The starting design is a 90-residue helical minibinder that rests its second and third helices against the target, part of a GAF sensor hybrid histidine kinase. Every structure and every effect on binding described here comes from computation, not from experiment.

Target: MLANRVLLVEDDADTRELTALLLDHAGYEVIVAADLASGIAISRQQPDISVLMADMYLGRGQTGTSLIRTLRDDGLRMPIVLTSANSEAFAEARELNVTFLPKPYGRQTLLSVVAKASAGEL

Starting binder: NLDIKTFEEFKEFLKNASPKEKRIFKIIAKQLLEAPHKQIVENLEGFALFVLHAHGYKPGDEKFKEYKKDMDELVKTLTNKDLEELLKVV

Modelled complex:
Amino acid sequence: MLANRVLLVEDDADTRELTALLLDHAGYEVIVAADLASGIAISRQQPDISVLMADMYLGRGQTGTSLIRTLRDDGLRMPIVLTSANSEAFAEARELNVTFLPKPYGRQTLLSVVAKASAGEL
Amino acid sequence: NLDIKTFEEFKEFLKNASPKEKRIFKIIAKQLLEAPHKQIVENLEGFALFVLHAHGYKPGDEKFKEYKKDMDELVKTLTNKDLEELLKVV
Repeated sequence: MLANRVLLVEDDADTRELTALLLDHAGYEVIVAADLASGIAISRQQPDISVLMADMYLGRGQTGTSLIRTLRDDGLRMPIVLTSANSEAFAEARELNVTFLPKPYGRQTLLSVVAKASAGEL
Repeated sequence: NLDIKTFEEFKEFLKNASPKEKRIFKIIAKQLLEAPHKQIVENLEGFALFVLHAHGYKPGDEKFKEYKKDMDELVKTLTNKDLEELLKVV
């Protein structure tokens, strides 16, 4: 089955809503998490996450890289897109072998990256 | 009023927009103040979609199609300086 389920981990409510809307409009089933703990819990509970999209900084010292490491320790291998306005996050994304999507990104760039990641092309 | 074809009409829309619409616009526009024109277009196309959703329109609606077309044309004309001006009214 072609699974188009995206887990979006983003602590800013307005950014989370906008990003989820853009993905939903394109036909993705979007599950949202506002923090590290929720992102981990949903990843463990939800089958067939096609792409996990996470912001590098999730507030209160929580990071997207900590999320990625935790999920990999659990044996979860979904494709991952790490986003950040901070270019230093590129080096961490490369180290973790995940796709980096720098902010700011528009609708077309977002959808292209998510589609390629879910198809295994990144 | 989603009959927006010009910069001044868009500015007036933003001036009277809901608090959420203003917050979303600020998120988008602040990131674009020194961005290439292509990025401005991509992101404001996303904002147009957000506005349509916030006003209850679906892709099959005639007003959706009209607004999207008009906004896509308008955003192609906007510059970084135009974004600075728009940020003053939100």

On binder helix 2, K20 and R23 form salt bridges with the target's E17 and D14, while I24, I27 and I28 cover its D14 and L18. On helix 3, E42 hydrogen-bonds to the target's G106 backbone and to T109. Farther along that helix, L49, F50 and H53 lie against target L21 and H25.

The first step is H37F, at a helix 3 histidine with no stable target contact. The variant is a poorer predicted binder and cannot be placed reliably on the target. The contacts do not explain why.

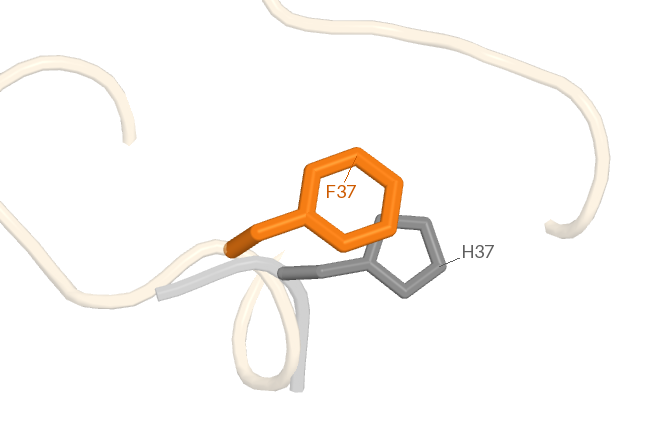
H37F, with no target residue near enough to draw; close-ups show old side chains in gray, new ones in orange and target residues in blue. Throughout, dashed lines are the polar contacts of just the one model drawn; some don't hold up in repeat predictions, and the text doesn't count them.

Next come L32K and M71F. L32 rests on target P104, while M71, in helix 4, makes no lasting contact. This too is a poorer predicted binder, with an uncertain pose. Either mutation could be responsible.

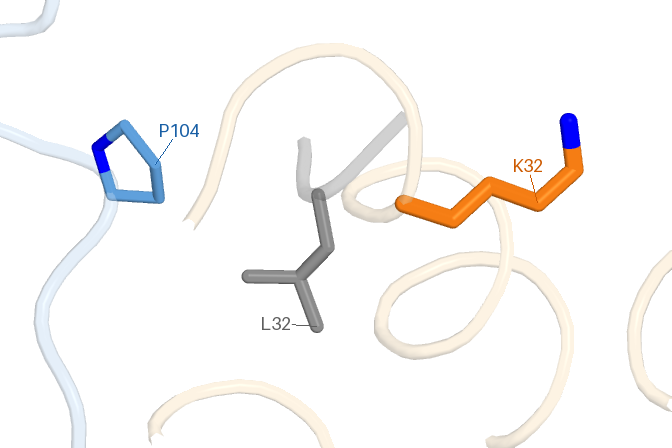
L32K beside target P104.

N43I and G46W alter two helix 3 residues with light contacts, N43 to target Y105 and G106, and G46 to target L18 and L22. The result is a much poorer predicted binder with no dependable placement. Tryptophan may not fit where glycine lets the helices approach closely, though losing the asparagine could also matter.

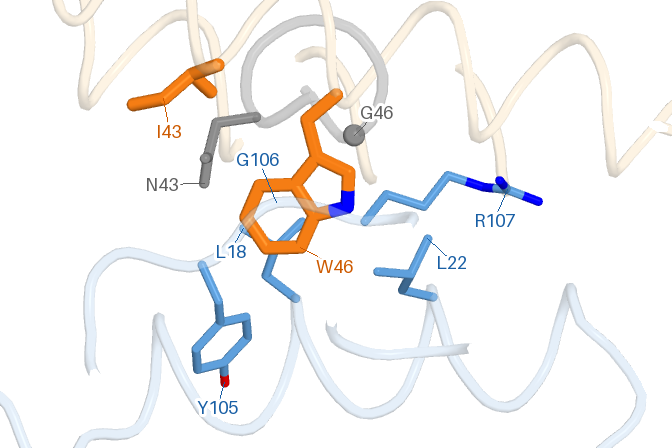
G46W and N43I with target L18, L22, Y105, G106 and R107.

E45Y and H53F put aromatic rings in place of a glutamate that grazes target Q108 and a histidine that lies on target L21. The pair makes a far poorer predicted binder. With no trustworthy pose, the cause stays open.

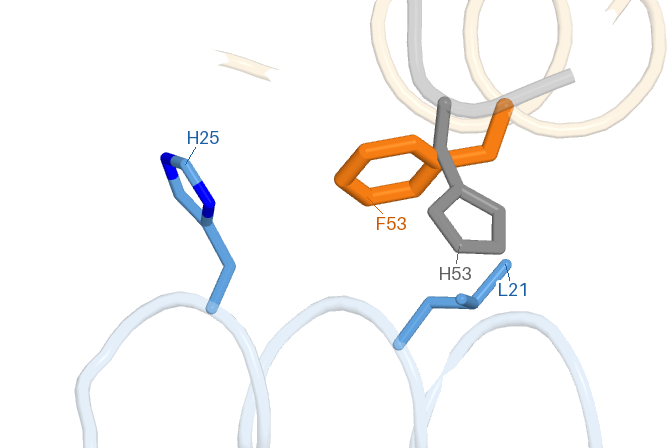
H53F near target L21 and H25.

L49R and F50Y change the residues lying on target H25 and L21, respectively. The variant is a much poorer predicted binder and finds no clear pose. An added charge and hydroxyl may be costly to bury against this largely nonpolar patch.

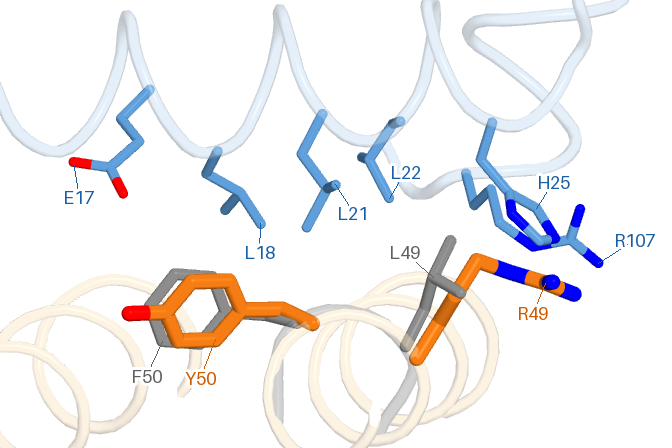
F50Y and L49R laid onto the earlier pose, with target residues including L18, L21 and H25.

Still working from the starting design, the next step pairs Q39V, at a helix 3 glutamine that brushes target P104, with K76E, at a helix 4 lysine outside the interface. This is a better predicted binder and becomes the current lead. V39 still only brushes P104, E76 makes no stable contact, and binder I24 loses its contact with target L18, so the contacts offer no clear reason for the gain.

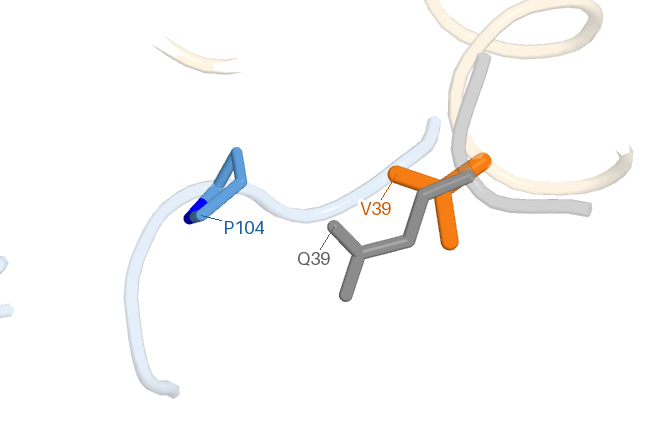
Q39V beside target P104.

E42Q swaps an acid for an amide at a residue that, in the current lead, sits against target G106. It is a far poorer predicted binder. Q42 keeps that contact and hydrogen-bonds to target Q108, and binder F50 reaches target E17. Since the two side chains are nearly the same shape, the charge probably matters: the start of a target helix lies here, and its exposed backbone NH groups should suit a carboxylate.

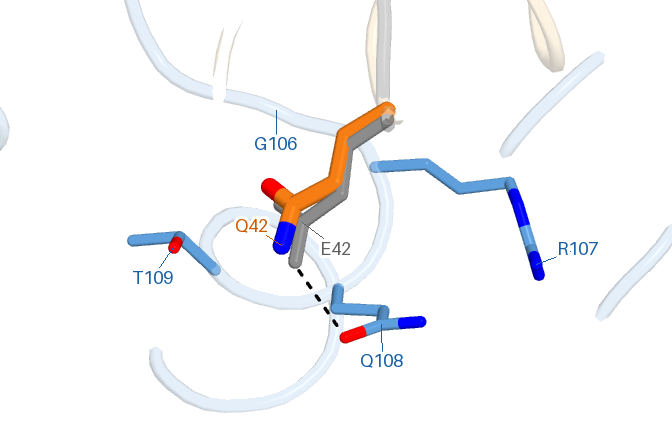
E42Q with target G106, R107, Q108 and T109.

N43I is then tried with L49Y. In the current lead, N43 hydrogen-bonds to the backbone of target Y105, and L49 touches target L21 and H25. The outcome is a much poorer predicted binder, without a reliable pose. Isoleucine cannot make asparagine's side-chain hydrogen bond, which may hurt both variants carrying it, but each also adds a bulky ring nearby.

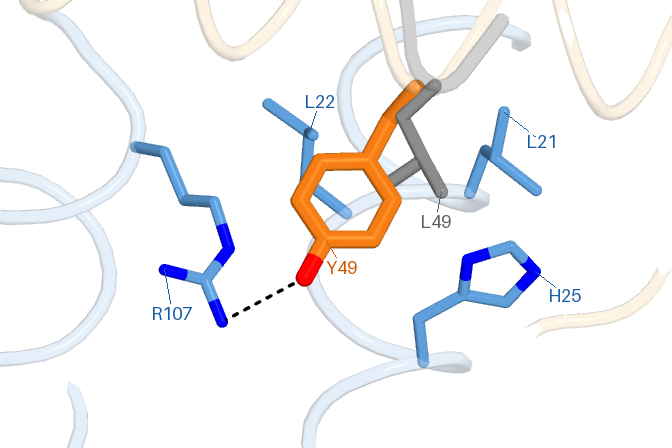
L49Y among target L21, L22, H25 and R107.

H53E replaces the histidine lying on target L21 with glutamate. The variant is a much better predicted binder and takes over as the current lead. E53 rests against target H25 and hydrogen-bonds to it. The pose also shifts: binder R23 moves its salt bridge from target D14 to E17, K20 gives up its own bridge, and I24 likewise moves from D14 to E17. A carboxylate is a natural partner for histidine, offering a bond the earlier phenylalanine could not, though the new seating may share the credit.

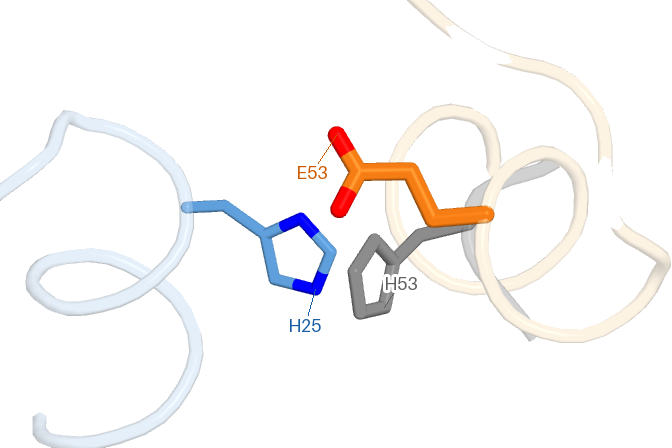
H53E and target H25, with the old binder laid onto the new pose.

The following step combines L32K and H37F, at positions that now make no steady contact with the target. Together they give a better predicted binder, and both are kept. Neither new side chain engages the target, and binder V39 loses contact with target P104, leaving the gain unexplained. Each mutation appeared earlier in a poorer variant, which suggests that their effects depend on the surrounding sequence and pose.

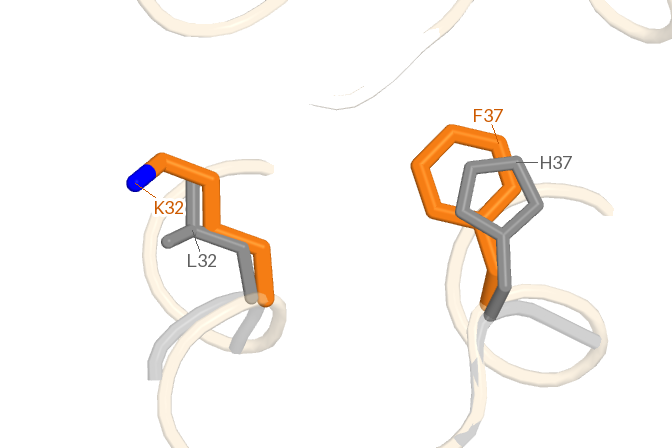
L32K and H37F, with no target residue close enough to show.

I24V and E42L come next. I24 lies on target E17 and L21, while E42 fits against target G106, R107 and Q108, hydrogen-bonding to the backbone of the latter two. This is a far poorer predicted binder with no convincing pose. Leucine cannot supply those hydrogen bonds, a likely cost, although the smaller valine may contribute.

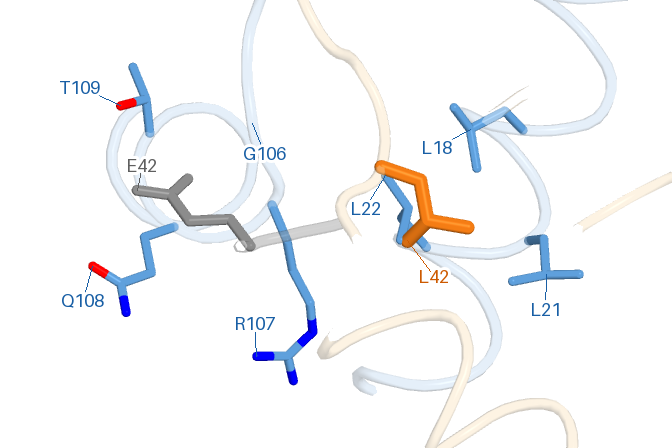
E42L laid onto the earlier pose, with target residues including L18, L22, G106, R107 and Q108.

A35V enlarges a loop alanine resting on target P104, and L49W enlarges a leucine that now only skims target H25 and R107. The combination is a much poorer predicted binder whose placement is uncertain. Crowding at either site is plausible.

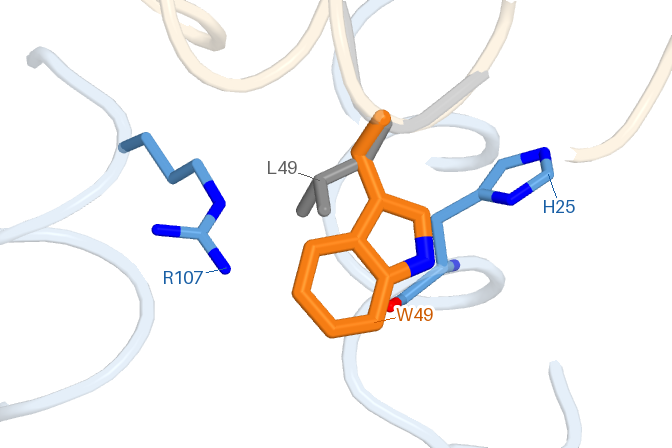
L49W laid onto the earlier pose, near target H25 and R107.

E42Y, on its own, replaces the glutamate bonded to the backbone of target R107 and Q108. It yields a far poorer predicted binder. Y42 touches target L18, L22, G106 and R107, but the hydrogen bonds are gone, and the pose shifts so that binder I24 leaves target E17 and L21 for L18. New nonpolar contact apparently cannot replace the polar anchor.

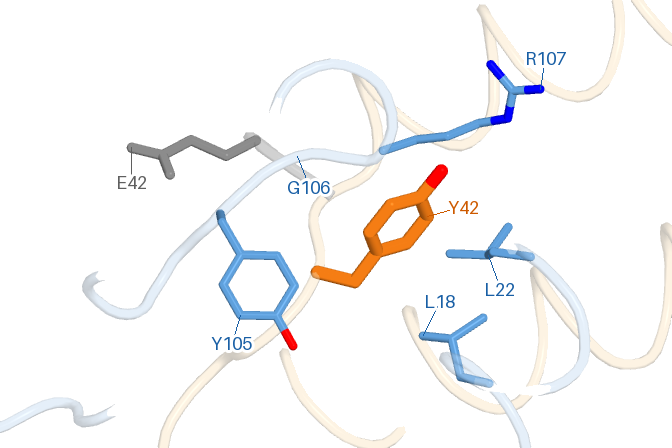
E42Y with target L18, L22, Y105, G106 and R107, the old binder laid onto the new pose.

On helix 2, I24V and I27T shrink two isoleucines, the first lying on target E17 and L21, the second on target D14 and L18. The variant is a poorer predicted binder. Both new residues keep the same partners, though binder E42 no longer presses against target R107. The smaller side chains probably fill the interface less snugly, but their effects cannot be separated.

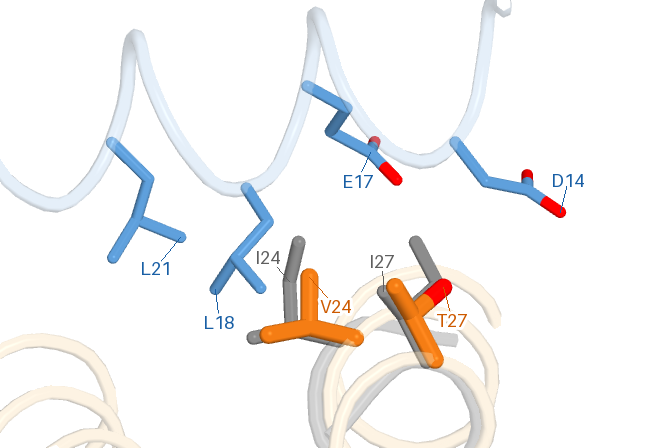
I24V and I27T facing target D14, E17, L18 and L21.

L49V trims the leucine that skims target H25 and R107. It is about as good a predicted binder as the current lead, which stays in place. V49 rests on H25, so a modest aliphatic side chain seems to be enough here.

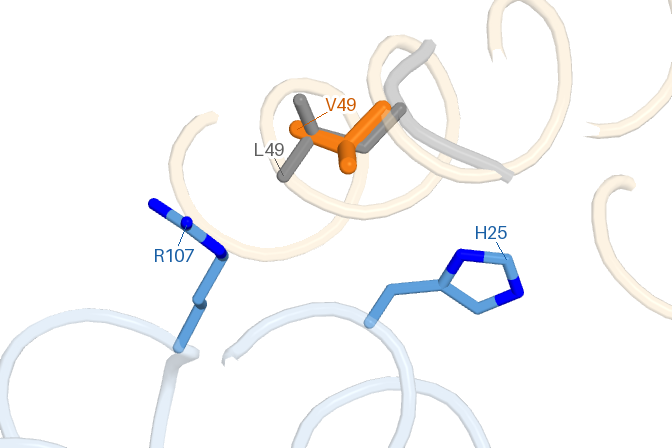
L49V beside target H25 and R107.

E42W puts tryptophan where glutamate bonds to the target's R107 and Q108 backbone. A much poorer predicted binder results. W42 lies on target L18 and L22 without those bonds, and the shifted pose separates binder A35 from target P104 and binder N43 from target G106. As with tyrosine, the ring seems to find the leucines at the expense of the binder's seating.

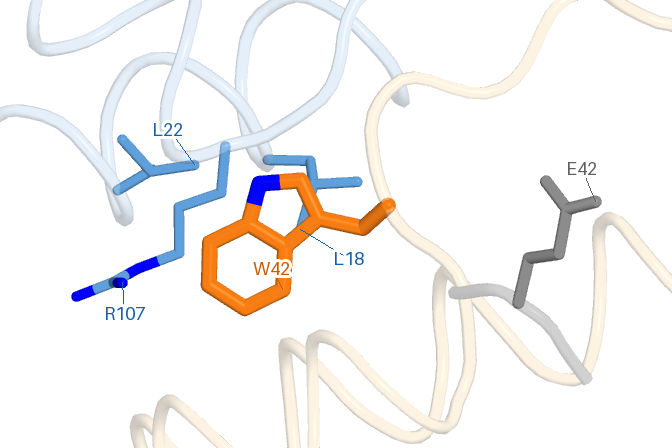
E42W with target L18, L22 and R107, the old binder laid onto the new pose.

I24L changes only the branching of the side chain on target E17 and L21. This is a poorer predicted binder. L24 keeps both partners, but binder E42 again loses its close fit against target R107. Isoleucine's particular shape may help hold the two surfaces in register.

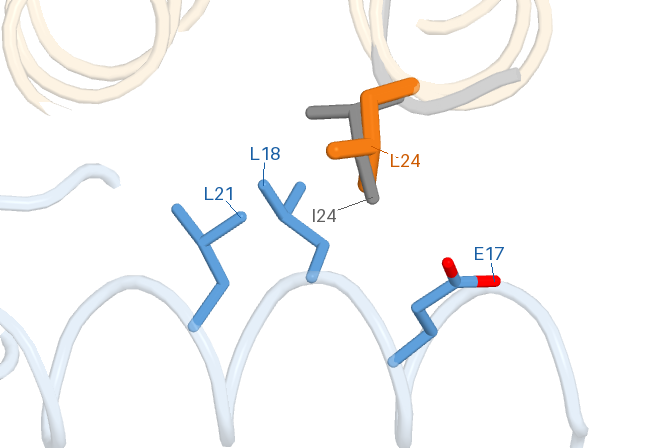
I24L against target E17, L18 and L21.

The best design overall carries L32K, H37F, Q39V, H53E and K76E. It is a much better predicted binder than the start, and its interface is modelled with confidence.

Final binder: NLDIKTFEEFKEFLKNASPKEKRIFKIIAKQKLEAPFKVIVENLEGFALFVLEAHGYKPGDEKFKEYKKDMDELVETLTNKDLEELLKVV

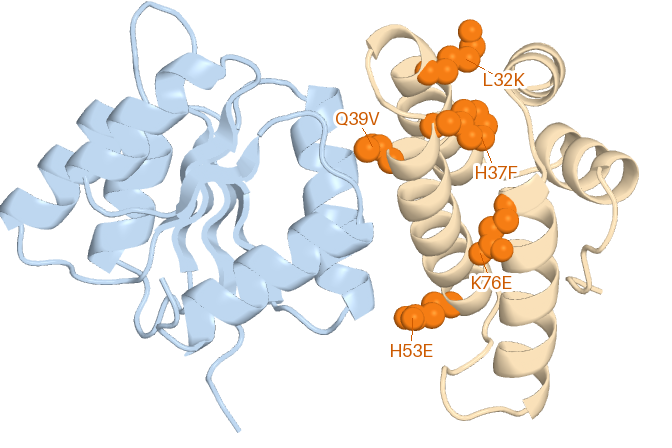
The final complex, with the target in pale blue, the binder in pale orange and side chains that differ from the start as orange spheres.

For this target, the predictions favor a glutamate at each of two helix 3 positions. E42 bonds to the backbone of target R107 and Q108, with N43 also bonding to the R107 backbone, while E53 pairs with target H25. On helix 2, they favor a positive R23 opposite target E17, and isoleucines at 24, 27 and 28 covering the surface around target L18 and L21. The binder's F50 adds an aromatic face against target L21 and H25, and its small A35 and V39 meet the target loop from P104 to G106.

The clearest thing to avoid is replacing binder E42, whether with a look-alike amide or a large ring. The predictions also disfavor reshaping I24 or shrinking it together with I27. Position 49 accepts leucine or valine. Bulky residues at 46 or 49 and isoleucine at 43 look risky, though that evidence comes only from paired mutations.